# Designing a minibinder for the RhlB helicase domain

The target is the helicase C-terminal domain of the ATP-dependent RNA helicase RhlB from Pseudomonas putida.

Target sequence: DKYKLLYNLVTQNKWERVMVFANRKDEVRRIEEKLVRDGINAAQLSGDVPQHKRIRTLESFREGRITVLVATDVAGRGIHIDGISHVINFTLPEDPDDYVHRIGRTGRAGTSGVSISFAGEDDSYQLPAIEALLGRKIKCEMPPDELLKPV

Starting binder sequence: EPDKIFVAVRPEIRRELERLLEELVEEYGLSEEEVEIIARLMYYLALSIPGGDIERIRARVRRAIRRRRRR

A model of the two together, with the target as the first chain:
Amino acid sequence: DKYKLLYNLVTQNKWERVMVFANRKDEVRRIEEKLVRDGINAAQLSGDVPQHKRIRTLESFREGRITVLVATDVAGRGIHIDGISHVINFTLPEDPDDYVHRIGRTGRAGTSGVSISFAGEDDSYQLPAIEALLGRKIKCEMPPDELLKPV
Amino acid sequence: EPDKIFVAVRPEIRRELERLLEELVEEYGLSEEEVEIIARLMYYLALSIPGGDIERIRARVRRAIRRRRRR
Repeated sequence: DKYKLLYNLVTQNKWERVMVFANRKDEVRRIEEKLVRDGINAAQLSGDVPQHKRIRTLESFREGRITVLVATDVAGRGIHIDGISHVINFTLPEDPDDYVHRIGRTGRAGTSGVSISFAGEDDSYQLPAIEALLGRKIKCEMPPDELLKPV
Repeated sequence: EPDKIFVAVRPEIRRELERLLEELVEEYGLSEEEVEIIARLMYYLALSIPGGDIERIRARVRRAIRRRRRR
């Protein structure tokens, strides 16, 4: 269900340079595989990716040849790419500090950015700690029907 | 920086929550401000209660509305 939401967000809004975070390497791989299967120019970064491939992937993402980059927090650490328009938390991080680090990658160079998190039954329990760290509540919405269309 | 959460629940639970919110608006005459507060609580409960037990959510939300209005 979360995948359908991701796919429709990216395709219906024609977003470019979207970074998608998940918590585990196998989750990252699965999301990337589905995106590629469904015709989206996606790539993954995880700790298992050799450095030369990491460099090529980041360059392709920066140049817009890759639209969606799927990463864990560890693999995404230290990425500095101007122009990331959107950060999507496919899964809420267990460490609230990682939430802050994830969303800080958008909106650089004085432009407004958007971060969207998907919260389901299995990861919503992280939300109170994240909100406590932020000192504010994050707006929760039901996704509109068009974002839930079958892939 | 604006950020938001999309509530990723099953379609049947989504429909039940939408129905519940409409019902509560009519029953209590909720203002736009009250709707925002109640919807937030309702979504939080839906994410926190295993299985999306609508009757538990309904009971808790109704209790919260009553408490808020007694003050």

However plausible they seem, the structures and binding effects described here are computed predictions, not measurements.

## The binder's strand and second helix

The first candidate carries I5Y. Ile5, on the binder's strand, rests against target Leu127, Ile138 and Cys140, and its backbone pairs with target Lys139 and Glu141. What follows for predicted binding is severe impairment. No reliable bound arrangement emerges, possibly because tyrosine is too bulky for this hydrophobic site. The starting design remains the current lead.

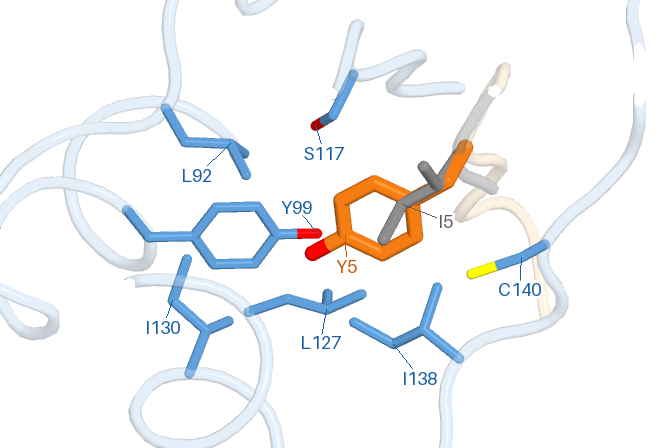
I5Y beside target Leu127, Ile138 and Cys140, with the old side chain gray, the new one orange and target residues blue. Each close-up shows one of several predicted models, with close polar atoms joined by dashes; the text goes by what most predictions agree on, which may be fewer bonds.

The next candidate combines V9T, Y44H and L47R. Binder Val9 touches target Met142, Tyr44 grazes target Pro128, and Leu47 lies against target Ala119, Gly120 and Ser124. Introducing the three greatly decreases predicted affinity, and the candidate is dropped. With no dependable model of the complex, the contacts cannot show which substitution is responsible.

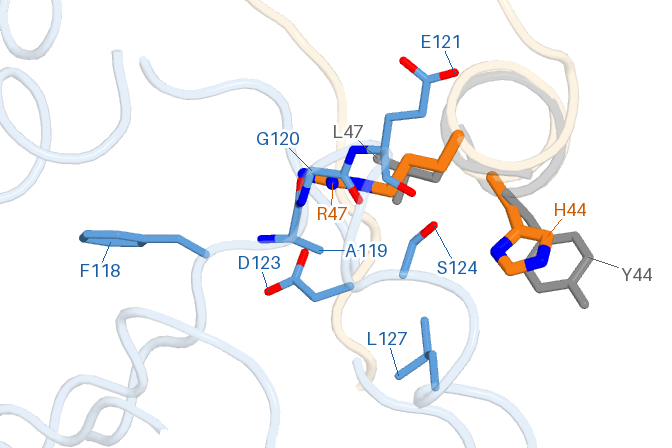
L47R and Y44H, with target Ala119, Gly120, Ser124 and Leu127.

Y44H is now tried alone, replacing the second-helix tyrosine that only skims target Pro128. Think of it as a predicted upgrade to binding, which makes this candidate the current lead. His44 hydrogen-bonds to target Glu131 and sits against Lys137 and Cys140. Binder Arg40 loses its salt bridge to Glu131 but also its closeness to the like-charged Lys137, while binder Val9 and Arg10 reach target Glu121. The smaller, polar ring probably suits this charged patch better.

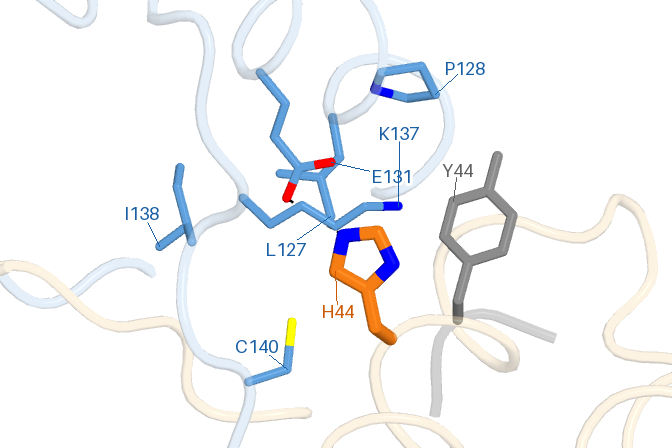
Y44H, with target Pro128, Glu131, Lys137 and Cys140.

On this background, I5F replaces the isoleucine lodged among target Leu127, Ile138 and Cys140. Binding after the substitution is, by prediction, much reduced, so Ile5 stays. Phe5 keeps those neighbours and adds target Leu92, Tyr99 and Ser117, but loses the backbone hydrogen bond to target Lys139. Since both aromatic replacements fare badly, a ring may strain the strand pairing. Touching more residues need not mean fitting better.

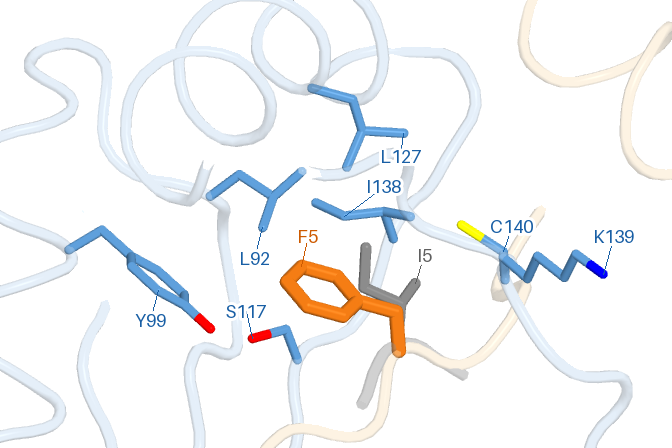
I5F, with target Leu92, Tyr99, Leu127 and Lys139.

## The strand's centre and flanking loops

The binder is next changed by E1F, V9I and H44S. Glu1 is marginally in touch with target Arg136, Val9 meets target Glu121, and His44 bonds to target Glu131. The predicted consequence is impaired binding, and the current lead stands. Phe1 finds target Thr106 and Ile9 finds target Met142, but Ser44 holds no lasting contact and binder Arg10 lets go of Glu121. Losing the histidine is a plausible cause, though it is not isolated here.

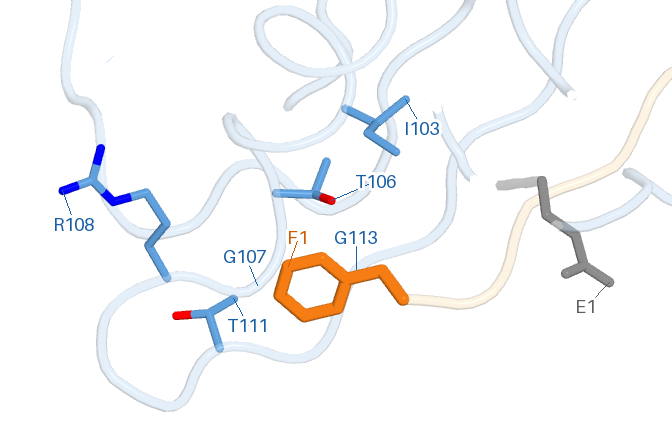
E1F, with target Ile103, Thr106 and Gly113.

R10K alters a binder loop residue that meets target Glu121 through packing, a backbone hydrogen bond and a salt bridge. Introducing lysine leaves predicted affinity about the same, and Arg10 is retained. Lys10 keeps everything but the salt bridge, which suggests that this charge pair contributes little.

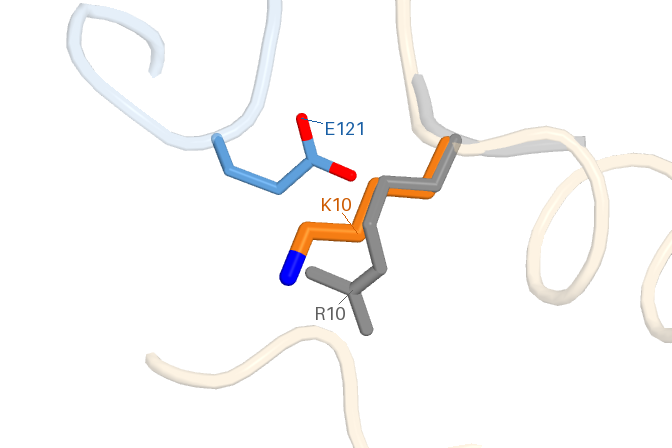
R10K, with target Glu121.

F6W changes the middle of the binder's strand, where Phe6 nestles among target Leu5, Leu9, Ile116, Phe118, Glu141, Pro143 and Leu147. This counts as a downgrade to modelled binding and is not kept. Trp6 preserves those contacts, adds target Pro144 and hydrogen-bonds to Glu141, yet elsewhere the binder loses contacts with target Glu121 and Lys137. The larger ring may fit only by shifting the rest of the binder.

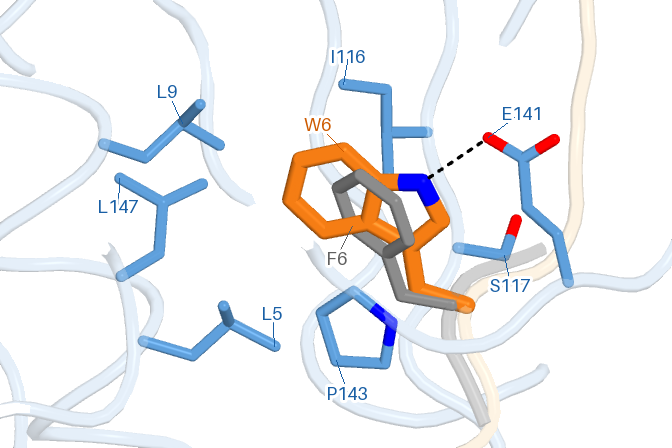
F6W, with target Leu5, Leu9, Ile116 and Glu141.

Another candidate joins E1G, A8L and H44Y. Glu1 brushes target Arg136, Ala8 touches target Lys2, and His44 engages target Glu131, Lys137 and Cys140. Predicted binding afterwards is essentially unchanged, so the current lead holds. Leu8 spreads over target Asp1, Lys2, Leu5 and Phe118, Gly1 grazes target Gly113, and Tyr44 meets target Leu127 without bonding to Glu131. Better packing at position 8 may offset the loss of histidine.

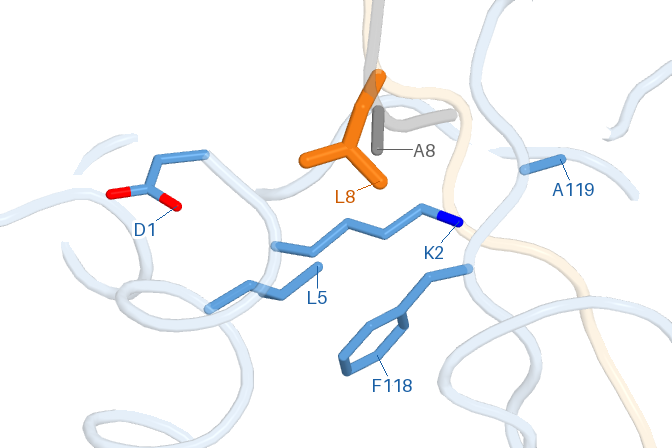
A8L, with target Asp1, Lys2, Leu5 and Phe118.

P2L, F6Q and Y43I come next. Pro2 lies loosely by target residues Gly113 to Ser115, Phe6 fills its hydrophobic pocket, and Tyr43 covers target Cys140, Glu141 and Met142. What follows is a large loss of predicted binding, and none is adopted. The binder cannot be placed with confidence. Polar glutamine in the pocket is a reasonable suspect, although the other substitutions may contribute.

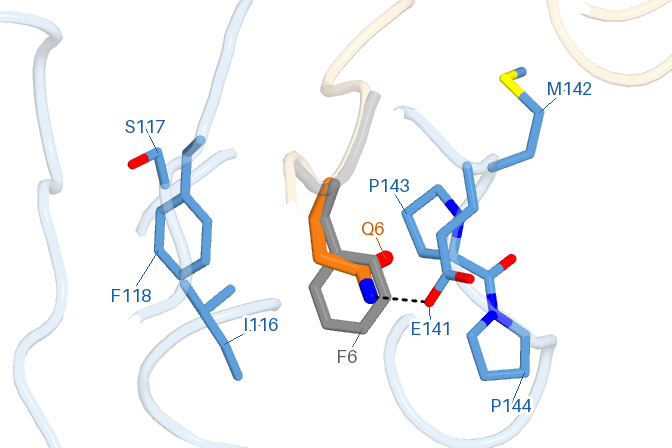
F6Q, with target Ile116, Phe118 and Pro143.

E1W, I5D and Y43V replace the terminal residue near target Arg136, the isoleucine against target Leu127 and Ile138, and the tyrosine over target Met142. Introducing them sharply lowers expected affinity, leaving the current lead in place. The modelling yields no trustworthy complex. Burying aspartate among hydrophobic side chains is probably costly, but its share cannot be separated.

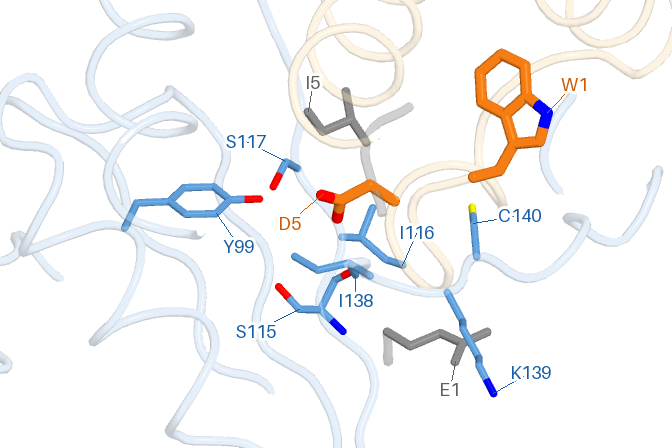
I5D and E1W, with target Tyr99, Ile138 and Cys140.

P2Y is then paired with F6R. Pro2 makes only glancing contact around target Val114, whereas Phe6 is packed against target Leu5, Leu9 and Phe118. Regard the pair as a major downgrade to predicted binding, with neither carried forward. No convincing bound structure is found, perhaps because charged arginine is poorly suited to so nonpolar a pocket.

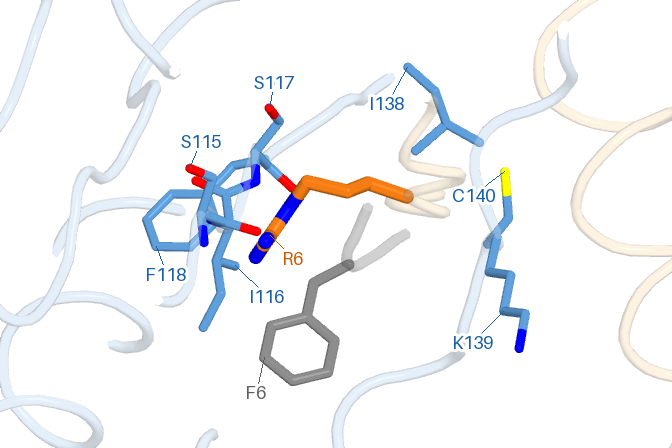
F6R, with target Ile116, Ser117 and Phe118.

## The target loop around Cys140

The next candidate carries E1S, R40S and Y43S. Glu1 and Arg40 lightly touch target Arg136 and Cys140 respectively, and Tyr43 lies along target Cys140, Glu141 and Met142. Binding after these substitutions is predicted to improve, and all three enter the current lead.

Ser40 hydrogen-bonds to the backbone of target Cys140, Ser43 retains Cys140 and Glu141, and Ser1 skims target Thr106 and Gly113. Binder Pro2 pairs with the backbone of target Ser115, while binder Val9 and Arg10 give up contacts with target Glu121, Val9 moving to Met142. The Ser40 bond may help, but no serine can be credited alone.

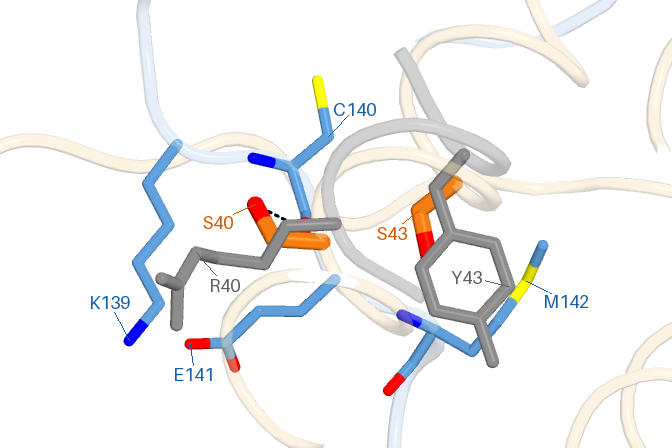
Y43S and R40S, with target Lys139, Cys140, Glu141 and Met142.

The binder is now changed by F6E, S40E and H44F. Phe6 occupies the pocket by target Phe118, while Ser40 and His44 hydrogen-bond to target Cys140 and Glu131 respectively. The computed result is heavily impaired binding, and the candidate is set aside. There is no reliable structure to inspect, but burying a carboxylate and removing two hydrogen-bond donors could each be harmful.

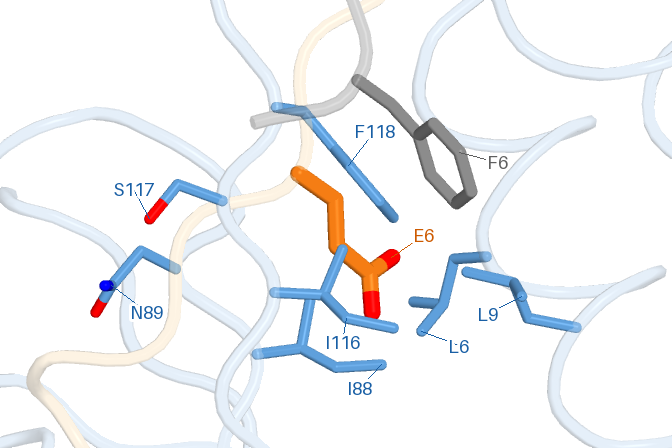
F6E, with target Leu9, Ile116 and Phe118.

E36D and S43Y both fall in the binder's second helix, where Glu36 forms a salt bridge with target Lys139 and Ser43 touches target Cys140 and Glu141. Introducing them increases predicted affinity, giving a new current lead. Asp36 keeps the salt bridge, and the restored Tyr43 reaches target Met142, as does binder Arg14. Broader coverage of this loop may explain the gain, in which case the earlier serine candidate advanced despite Y43S.

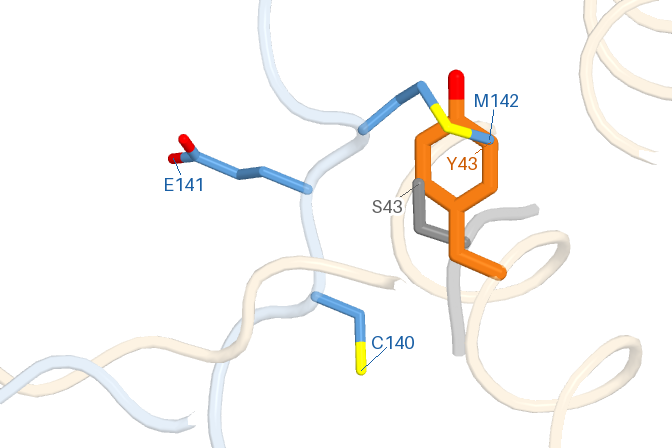
S43Y, with target Cys140, Glu141 and Met142.

## The hydrophobic pockets and the periphery

I5T, F6L and L47R are tried together. Ile5 contacts target Leu127 and Ile138, Phe6 sits by target Leu5 and Phe118, and Leu47 rests on target Ala119, Gly120 and Ser124. Think of this set as a steep downgrade to expected binding, which leaves the current lead as it is. No credible docked arrangement results. Smaller strand side chains may underfill both pockets, and Arg47, present in an earlier poor candidate too, may add to the damage.

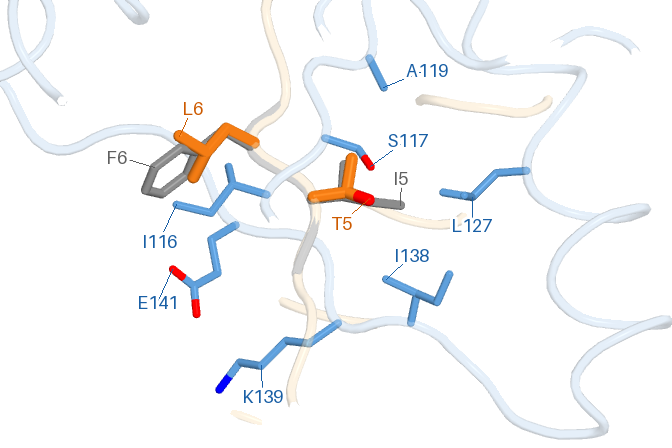
F6L and I5T, with target Ile116, Leu127 and Ile138.

Another candidate combines F6Y, A8L and E22R. Phe6 lies in the pocket lined by target Ile116 and Pro143, Ala8 touches target Lys2, and Glu22, in the binder's first helix, has no consistent partner on the target. Binding afterwards is improved, as modelled, and this becomes the current lead. Tyr6 keeps the pocket contacts and adds target Met142 and Pro144, Leu8 adds target Leu5, and Arg22 stays out of the interface. Fuller packing seems the likeliest reason, though none of the three is tested alone.

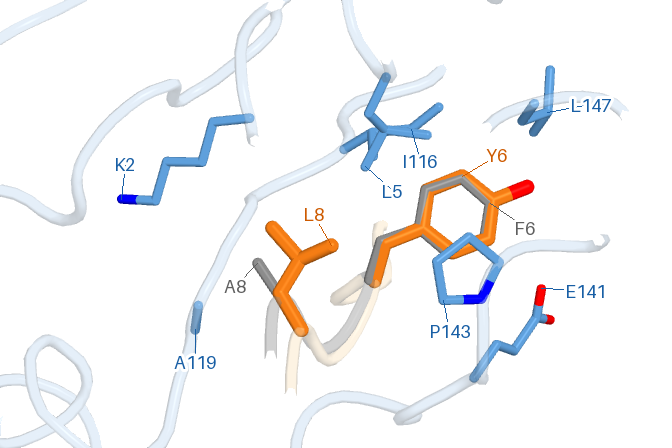
F6Y and A8L, with target Lys2, Leu5, Ile116 and Pro143.

R62E reverses a charge in the binder's third helix, where Arg62 makes no stable contact with the target. What follows for predicted binding is no net effect, and Arg62 is kept. Glu62 also lacks a target partner, which probably explains the indifference, although binder Gly51 gains a backbone hydrogen bond to target Glu121.

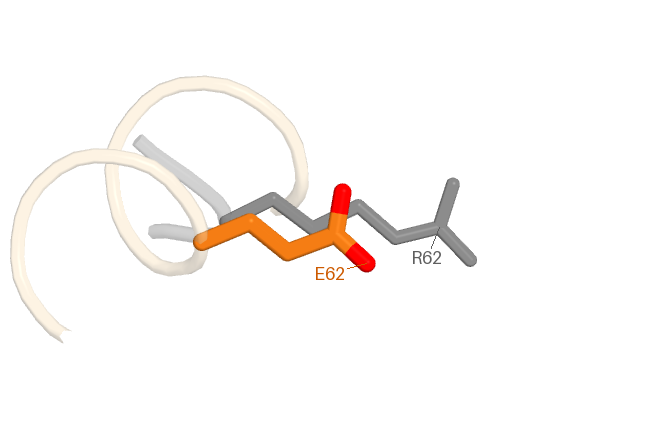
R62E, with no target residue near enough to be drawn.

## The complete interface

The best design is the candidate that introduces F6Y, A8L and E22R. It differs from the start by E1S, F6Y, A8L, E22R, E36D, R40S and Y44H. Its predicted binding is far better than the starting design's, and its interface is modelled with confidence.

Final binder sequence: SPDKIYVLVRPEIRRELERLLRELVEEYGLSEEEVDIIASLMYHLALSIPGGDIERIRARVRRAIRRRRRR

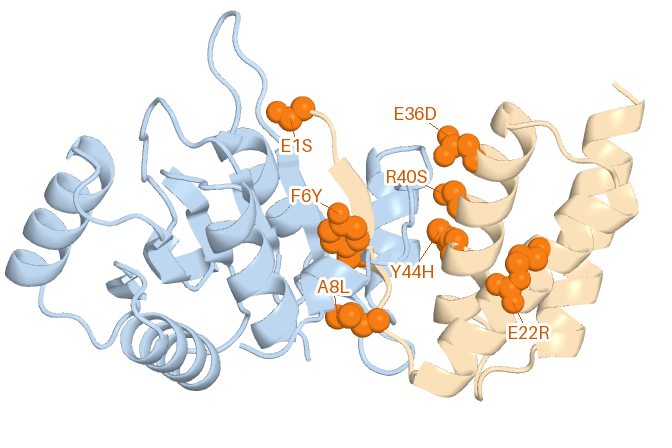
The whole final complex, with the target pale blue, the binder pale orange and side chains that differ from the start as orange spheres.

The predictions favor a binder strand that pairs its backbone with target Ser115, Ser117 and Ala119 on one side and Lys139 and Glu141 on the other. Binder position 5 does best with the compact, hydrophobic isoleucine. Position 6 suits a single aromatic ring, phenylalanine or tyrosine, and leucine at position 8 can extend the packing toward target Leu5.

Along the binder's second helix, the clearest preference is for His44, bonded to target Glu131. With less direct evidence, the predictions also favor an acidic residue at 36 facing target Lys139, a small hydrogen-bond donor at 40 beside target Cys140, tyrosine at 43 over target Met142, and leucine at 47 against target Ser124. They argue against aromatic rings at binder position 5 and tryptophan at 6. Judging only from combined substitutions, they also disfavor polar or charged residues at 5, non-aromatic residues at 6, and arginine at 47.